# Designing a minibinder against CheW

Our target is the bacterial chemotaxis protein CheW: MNDKIARYMLFNCGERRYAVDVEAVDEISEMLAEHLIPDSPRFLRGVVNIHGKIAALLDLSMYLGTGQVKNGRNLLLLKIPETCLALIVTQMERIIFDDDIIASDPGSSEFEKAVLTLADGRVSLLELNSLVLSIEKALAL

Our starting binder is: MKKKEKRLPRFIKKLLRKLAKKHENFEEQLEFLKDLKEYLEKNYKNMDEELDDVFKVMLKIIEELIKEVEERMKKQ

Structure prediction before any mutation:
Amino acid sequence: MNDKIARYMLFNCGERRYAVDVEAVDEISEMLAEHLIPDSPRFLRGVVNIHGKIAALLDLSMYLGTGQVKNGRNLLLLKIPETCLALIVTQMERIIFDDDIIASDPGSSEFEKAVLTLADGRVSLLELNSLVLSIEKALAL
Amino acid sequence: MKKKEKRLPRFIKKLLRKLAKKHENFEEQLEFLKDLKEYLEKNYKNMDEELDDVFKVMLKIIEELIKEVEERMKKQ
């Protein structure tokens, strides 16, 4: 039994539940003014200044093809080396610990590290490194 | 609000480079970047201080890209 450590931060993008490693979260803020870049891909909503840190805003639902985040309430700034990326979040949920996880199944895509079963449902654990690499490739050409 | 630790957004630089490369030759790419710089200066110059910081970062990235295109033109 090794499940007494905070593991994941849960949130929603649209109607879908996601999780990321708590160590990958730099900062959570309220929605801030975003600055559009002409002709940018729709999944990159713009650029934002999160308390002195300039980040690109990712609409995860648009990138994955599951919709669009229309009523984002928060920005989740990711702590990924050399990357200034923030997610537009519909709603932050909670932190979970190892003992909150009933089951863990393999993910169904390169962006889904696992599917976690909790008492109140299932959540998709993001594979952040694969996500970042995919976005960088999409922007290279 | 002041910057304490700043990184040049890697995604933004790659995005702007991709948009410039839609143009067929280096001269057109340079024209696009200079026009974008002028557009940002005209439309964002009178924004509040927080927007001014984003604006300055974007201009710095555009200047770097302009230099890259100019260097590649000299090699061809």

All structures and outcomes here are computed, so every statement about binding is a prediction rather than a measurement.

## Trial 1: Arg10His, Phe11Leu, Leu15Val, Lys18Ile

We begin on the binder's second helix. Arg10 hydrogen-bonds to target Thr83 and pairs with Glu136. Phe11 lies among target residues including Leu85, Val132, Ile135 and Leu139, Leu15 touches Ile37, Ser40, Pro41 and Leu139, and Lys18 hydrogen-bonds to the target backbone at Ala138.

Together, the substitutions leave predicted binding about the same, so we keep the starting design as our parent. Those polar bonds disappear, Leu11 and Val15 reach less of the target, and Ile18 rests on target Leu139 and Ala140. The contacts do not explain why these losses are tolerated.

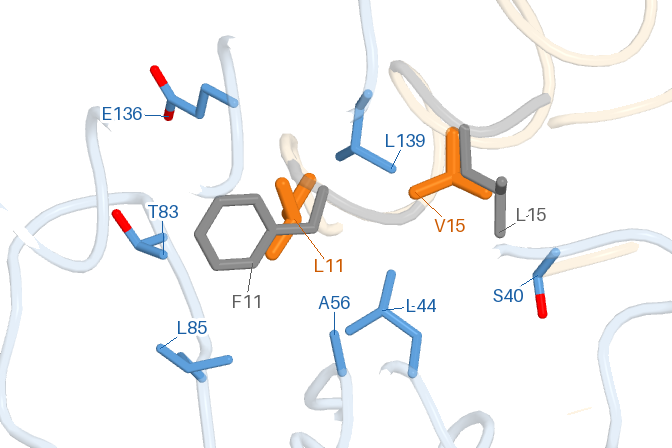
Phe11Leu and Leu15Val near target Leu85 and Leu139, with old side chains gray, new ones orange and target residues blue. Throughout, dashed lines are the polar contacts of just the one model drawn; only those that persist from model to model count as bonds in the text.

## Trial 2: Leu16Asp

Binder Leu16 only grazes target Ile37. An aspartate here is predicted to weaken binding, and the parent stays. The variant has no reliable placement on the target, but a charge beside a nonpolar patch is probably costly, and aspartate is also a poor helix former.

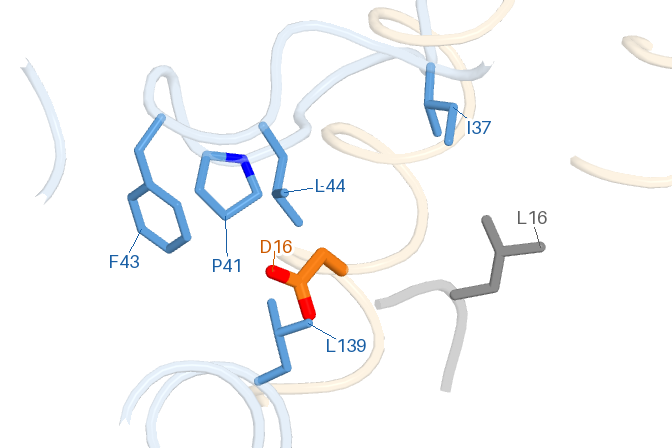
Leu16Asp near target Ile37, Pro41 and Phe43.

## Trial 3: Arg7Asn, Glu50Lys, Asp53Thr

Arg7, in a binder loop, forms a salt bridge with target Glu82. On the fourth helix, Glu50 rests against target Asn49, which Asp53 just brushes.

This combination is computed to be unfavorable, and we drop it. With the binding geometry uncertain, we can only suspect the lost salt bridge or the altered charge near Asn49.

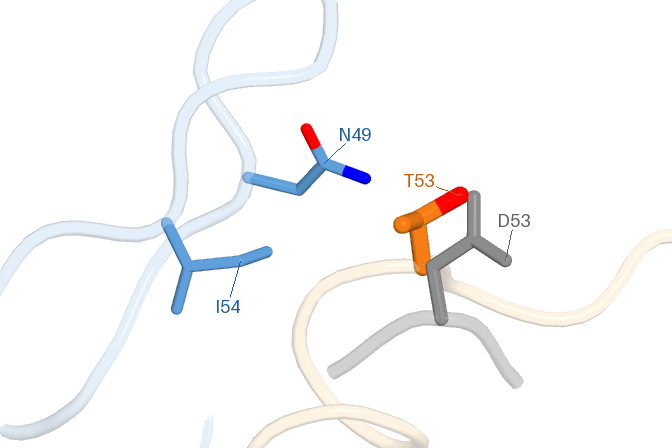
Asp53Thr beside target Asn49 and Ile54.

## Trial 4: Arg10Val, Phe11Tyr, Val54Ile

We return to Arg10, with its polar bonds, and Phe11, in its hydrophobic pocket. We also enlarge binder Val54, which touches target His35, Val47 and Asn49.

The trio is predicted to weaken binding and is set aside. No dependable complex emerges. Tyrosine may push a hydroxyl into nonpolar surroundings, though either accompanying substitution could be responsible.

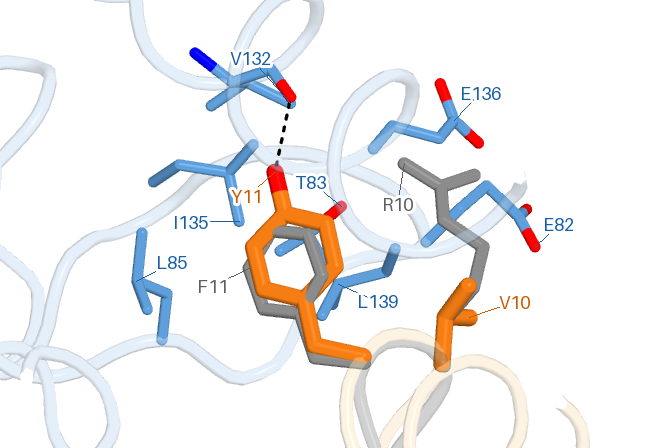
Phe11Tyr and Arg10Val with target Thr83, Leu85, Ile135 and Glu136.

## Trial 5: Pro9Leu

Binder Pro9 sits just before the second helix, against target Ile54. Leucine is computed to be unfavorable here, so proline remains. The variant's position is unresolved. Since both residues are nonpolar, I would infer that proline's compact ring or its restraint on the backbone matters.

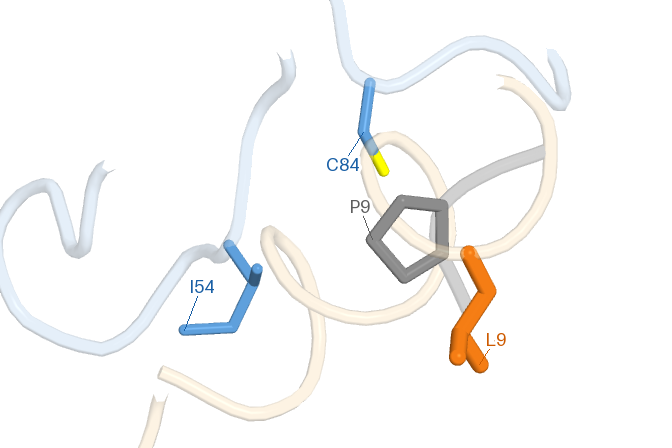
Pro9Leu near target Ile54 and Cys84.

## Trial 6: Arg10Gly, Leu16His, Val57Pro

Here we replace Arg10, the partner of target Glu136, along with Leu16 at the edge of target Ile37 and Val57, which leans on target Ile54.

The set is predicted to weaken binding, and the parent stands. We get no trustworthy arrangement to inspect. Glycine and proline both tend to destabilize helices, so the binder's fold may suffer.

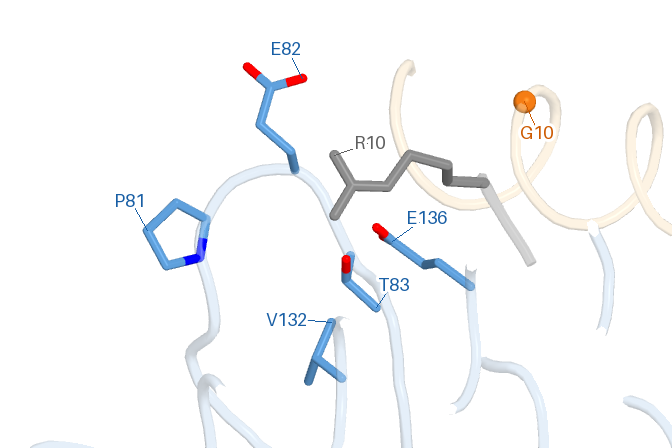
Arg10Gly near target Glu82, Thr83 and Glu136.

## Trial 7: Ile12Ala, Leu15Ile, Lys34Arg, Val54Met

Binder Ile12 nestles against target Ile37, Val47 and Ala56. Leu15 shares Ile37, Val54 shares Val47, and Lys34, on the third helix, has no lasting target contact.

These substitutions are computed to be unfavorable and are discarded. The variant cannot be placed with confidence. Alanine might leave a gap in the hydrophobic interface, but this trial does not isolate it.

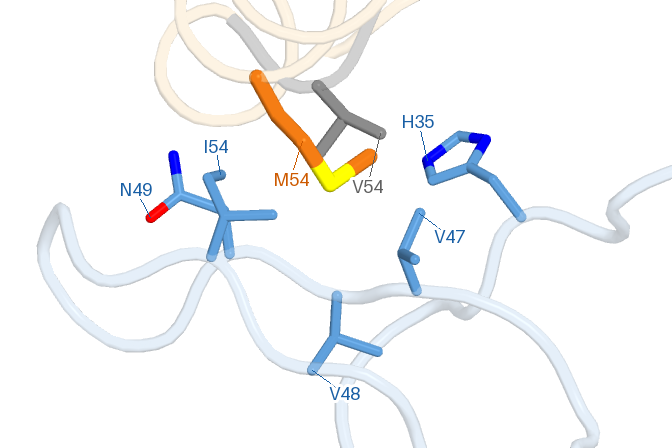
Val54Met among target His35, Val47, Asn49 and Ile54.

## Trial 8: Lys2Asn, Arg7Asn, Leu15Arg, Asp53Ser

Binder Lys2 makes no regular target contact, and Asp53 only skims target Asn49. Arg7 pairs with target Glu82, while Leu15 lies between target Ile37 and Leu139.

We keep the parent, because the group is predicted to weaken binding. Its docking is uncertain, though one plausible cost is putting arginine's charge between those hydrophobic side chains.

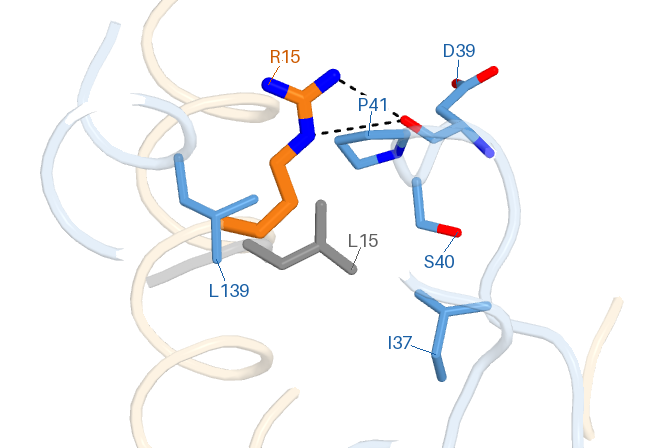
Leu15Arg near target Ile37, Pro41 and Leu139.

## Trial 9: Met1Gln, Arg7Lys, Phe11Ser, Lys18Leu

Binder Met1 has no consistent partner. Arg7 meets target Glu82, Phe11 fills the pocket by target Leu85 and Ile135, and Lys18 lies along target Leu139 and Leu141.

The result is computed to be unfavorable, so nothing carries forward. There is no convincing bound structure. Leucine at position 11 was tolerated in the first trial's combination, but small, polar serine may leave the pocket too empty.

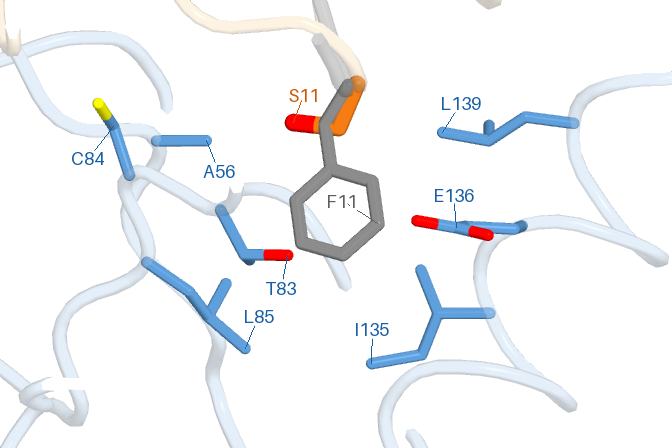
Phe11Ser facing target Leu85, Ile135 and Leu139.

## Trial 10: Met1Asn, Arg7Tyr, Leu15Asn, Lys18Pro

Alongside Met1, which has no steady partner, we change Arg7 by target Glu82, Leu15 by target Ile37 and Leu139, and Lys18, which bonds to the target backbone.

Together they are predicted to weaken binding, and the parent holds. The complex is poorly defined. Asparagine may be too polar for position 15, and proline could distort the second helix.

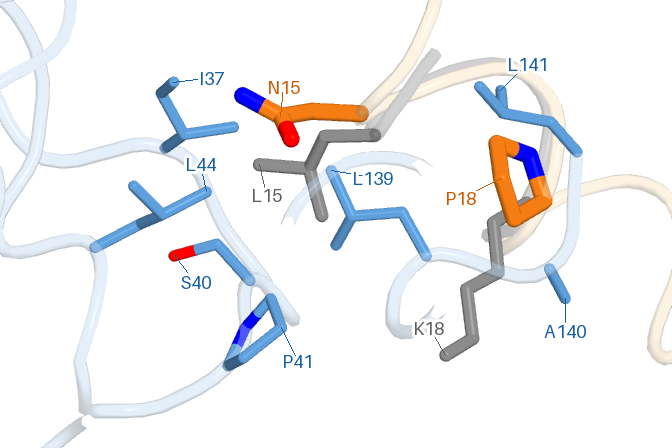
Leu15Asn and Lys18Pro near target Ile37, Leu139 and Leu141.

## Trial 11: Glu5Phe, Lys22Arg, Phe32Tyr

Binder Glu5 is on the first helix, Lys22 in a loop and Phe32 on the third helix. None touches the target consistently.

This set is predicted to strengthen binding and becomes the parent. Arg22 now forms a salt bridge with target Asp39, Tyr32 grazes target Pro38, and Phe5 has no steady contact. The new charge pair is a plausible explanation, although the substitutions were not tested separately.

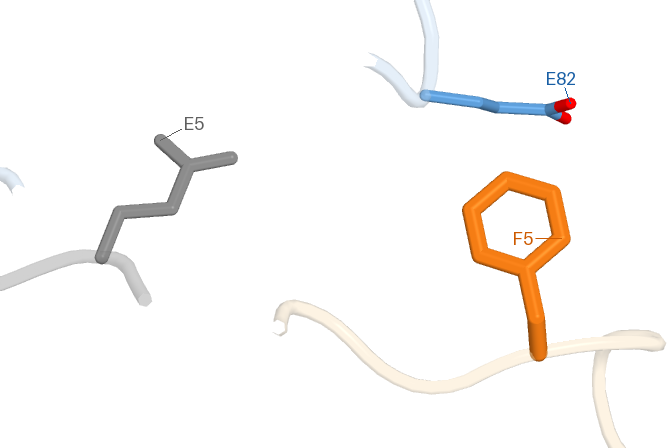
Glu5Phe with target Glu82.

## Trial 12: Arg10Gly, Arg22Lys, Tyr44Lys

In this parent, Arg10 pairs with target Glu82 and Glu136, Arg22 pairs with target Asp39, and binder Tyr44 rests on target His35.

Replacing them is computed to be strongly unfavorable, so all three stay. The variant finds no reliable docking position. Losing charge pairs and aromatic packing at separate sites may add up, and glycine may loosen the helix.

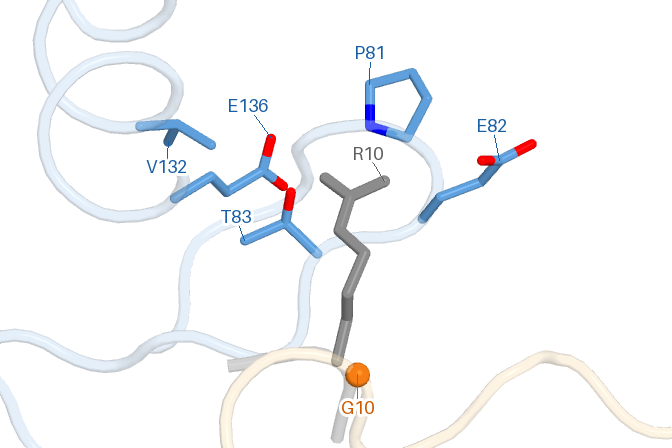
Arg10Gly beside target Glu82, Thr83 and Glu136.

## Trial 13: Leu8His

Leu8, in the binder loop before the second helix, lightly touches target Cys84. Histidine is predicted to weaken binding, and we retain leucine. His8 makes only glancing contact with target Glu82 and Cys84, which does little to explain the decline.

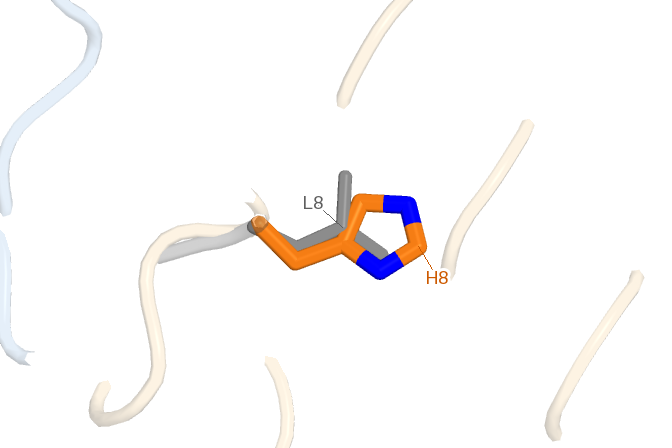
Leu8His, with no target residue near enough to draw.

## Trial 14: Ile12Phe

Binder Ile12 fits against target Ile37, Val47 and Ala56. Phenylalanine alone is predicted to weaken binding greatly, leaving the parent in place. No credible complex results. The site is nonpolar, but it probably lacks room for a rigid ring.

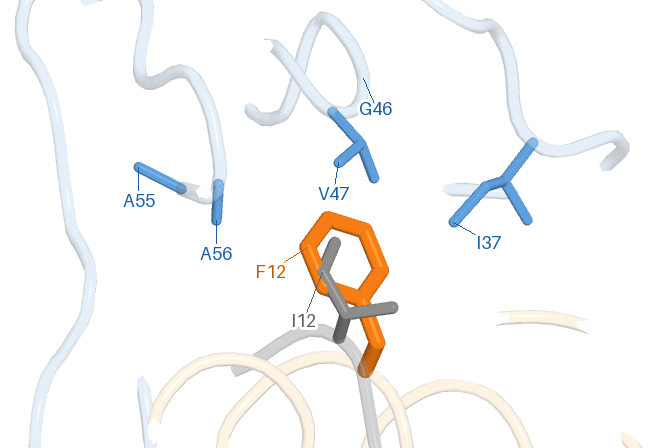
Ile12Phe among target Ile37, Val47 and Ala56.

## Trial 15: Val54Phe

Binder Val54 contacts target His35, Val47 and Asn49. Here phenylalanine is computed to be favorable, giving us a new parent.

The ring settles on target Val47 and Ile54, and the binder shifts. Binder Phe5 gains target Ile54, and Lys6 gains Glu82 and Cys84, while Pro9, Arg10 and Phe11 each lose some packing. This strand surface seems to suit a broad hydrophobic side chain, though the rearrangement may contribute. Isoleucine and methionine appeared here only alongside other substitutions, so we cannot compare them directly.

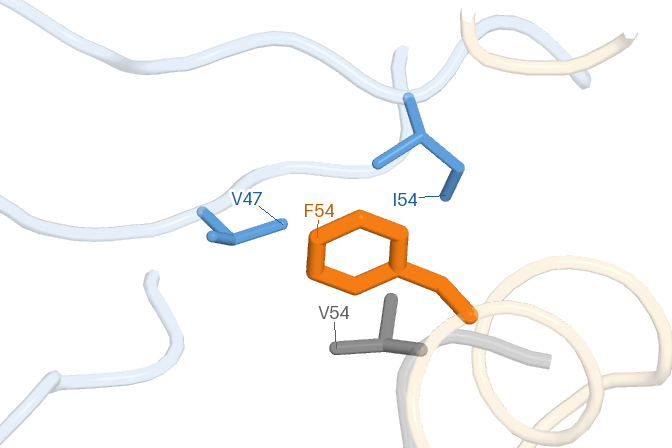
Val54Phe with target Val47 and Ile54.

## Trial 16: Arg7Ile, Lys14Val, Tyr32Arg, Leu36Tyr

Binder Arg7 now has a backbone hydrogen bond with target Glu82 and a salt bridge to Glu136. Lys14 touches target Ala140, Tyr32 hydrogen-bonds to target Asp39, and binder Leu36 rests on target Pro38.

The combination is predicted to strengthen binding, and we carry it forward. Arg32 forms a salt bridge with target Asp39. Tyr36 lies against target Pro38 and Asp39 and hydrogen-bonds to the Pro38 backbone. Val14 covers target Glu136, Leu139 and Ala140, while Ile7 has no lasting contact. The binder shifts again, bringing Pro9 onto target Ile54, Ala55 and Cys84 as Phe5 and Lys6 let go. A closer grip on the target's Pro38 loop may explain the gain, but no substitution can take sole credit.

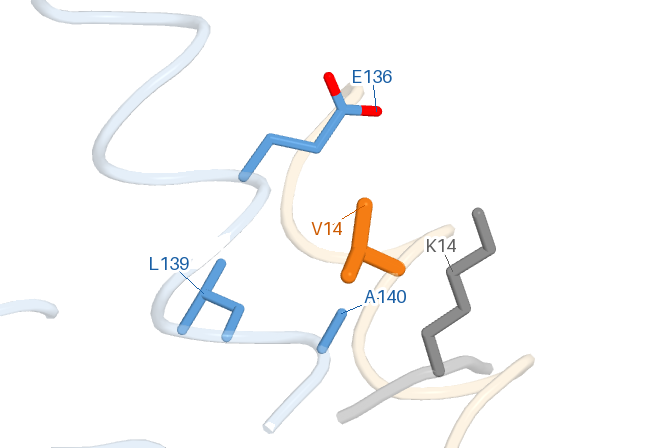
Lys14Val beside target Glu136, Leu139 and Ala140.

## What CheW wants from a binder

The best design comes from trial 16, with a confidently modeled interface and predicted binding far stronger than at the start. It carries Glu5Phe, Arg7Ile, Lys14Val, Lys22Arg, Phe32Arg, Leu36Tyr and Val54Phe.

Its sequence is: MKKKFKILPRFIKVLLRKLAKRHENFEEQLERLKDYKEYLEKNYKNMDEELDDFFKVMLKIIEELIKEVEERMKKQ

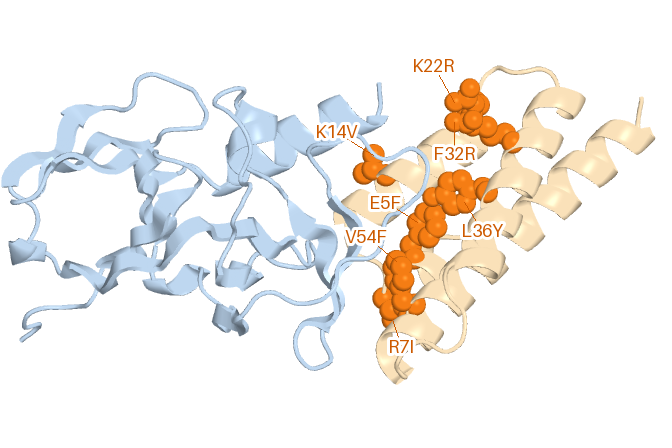
The final complex, with the target pale blue, the binder pale orange and side chains changed from the start as orange spheres.

The predictions favor a hydrophobic center with carefully sized side chains. Binder Phe11 fills the pocket around target Leu85, Val132, Ile135 and Leu139, although leucine was tolerated in one combination. Target Ile37 and Val47 meet both Ile12 and Phe54, yet a ring is favored at binder position 54 and strongly disfavored at 12. Proline suits position 9, and leucine is preferred over histidine at 8 and aspartate at 16.

Around that center, the favored design sets Arg10 against target Glu136 and Arg32 against Asp39, with Tyr36 on target Pro38 and Tyr44 on His35. These preferences are less certain because they were never tested singly. The same caution applies to what the predictions suggest avoiding: polar residues at binder positions 11 and 15, a very small side chain at 12, and glycine or proline within the contacting helices.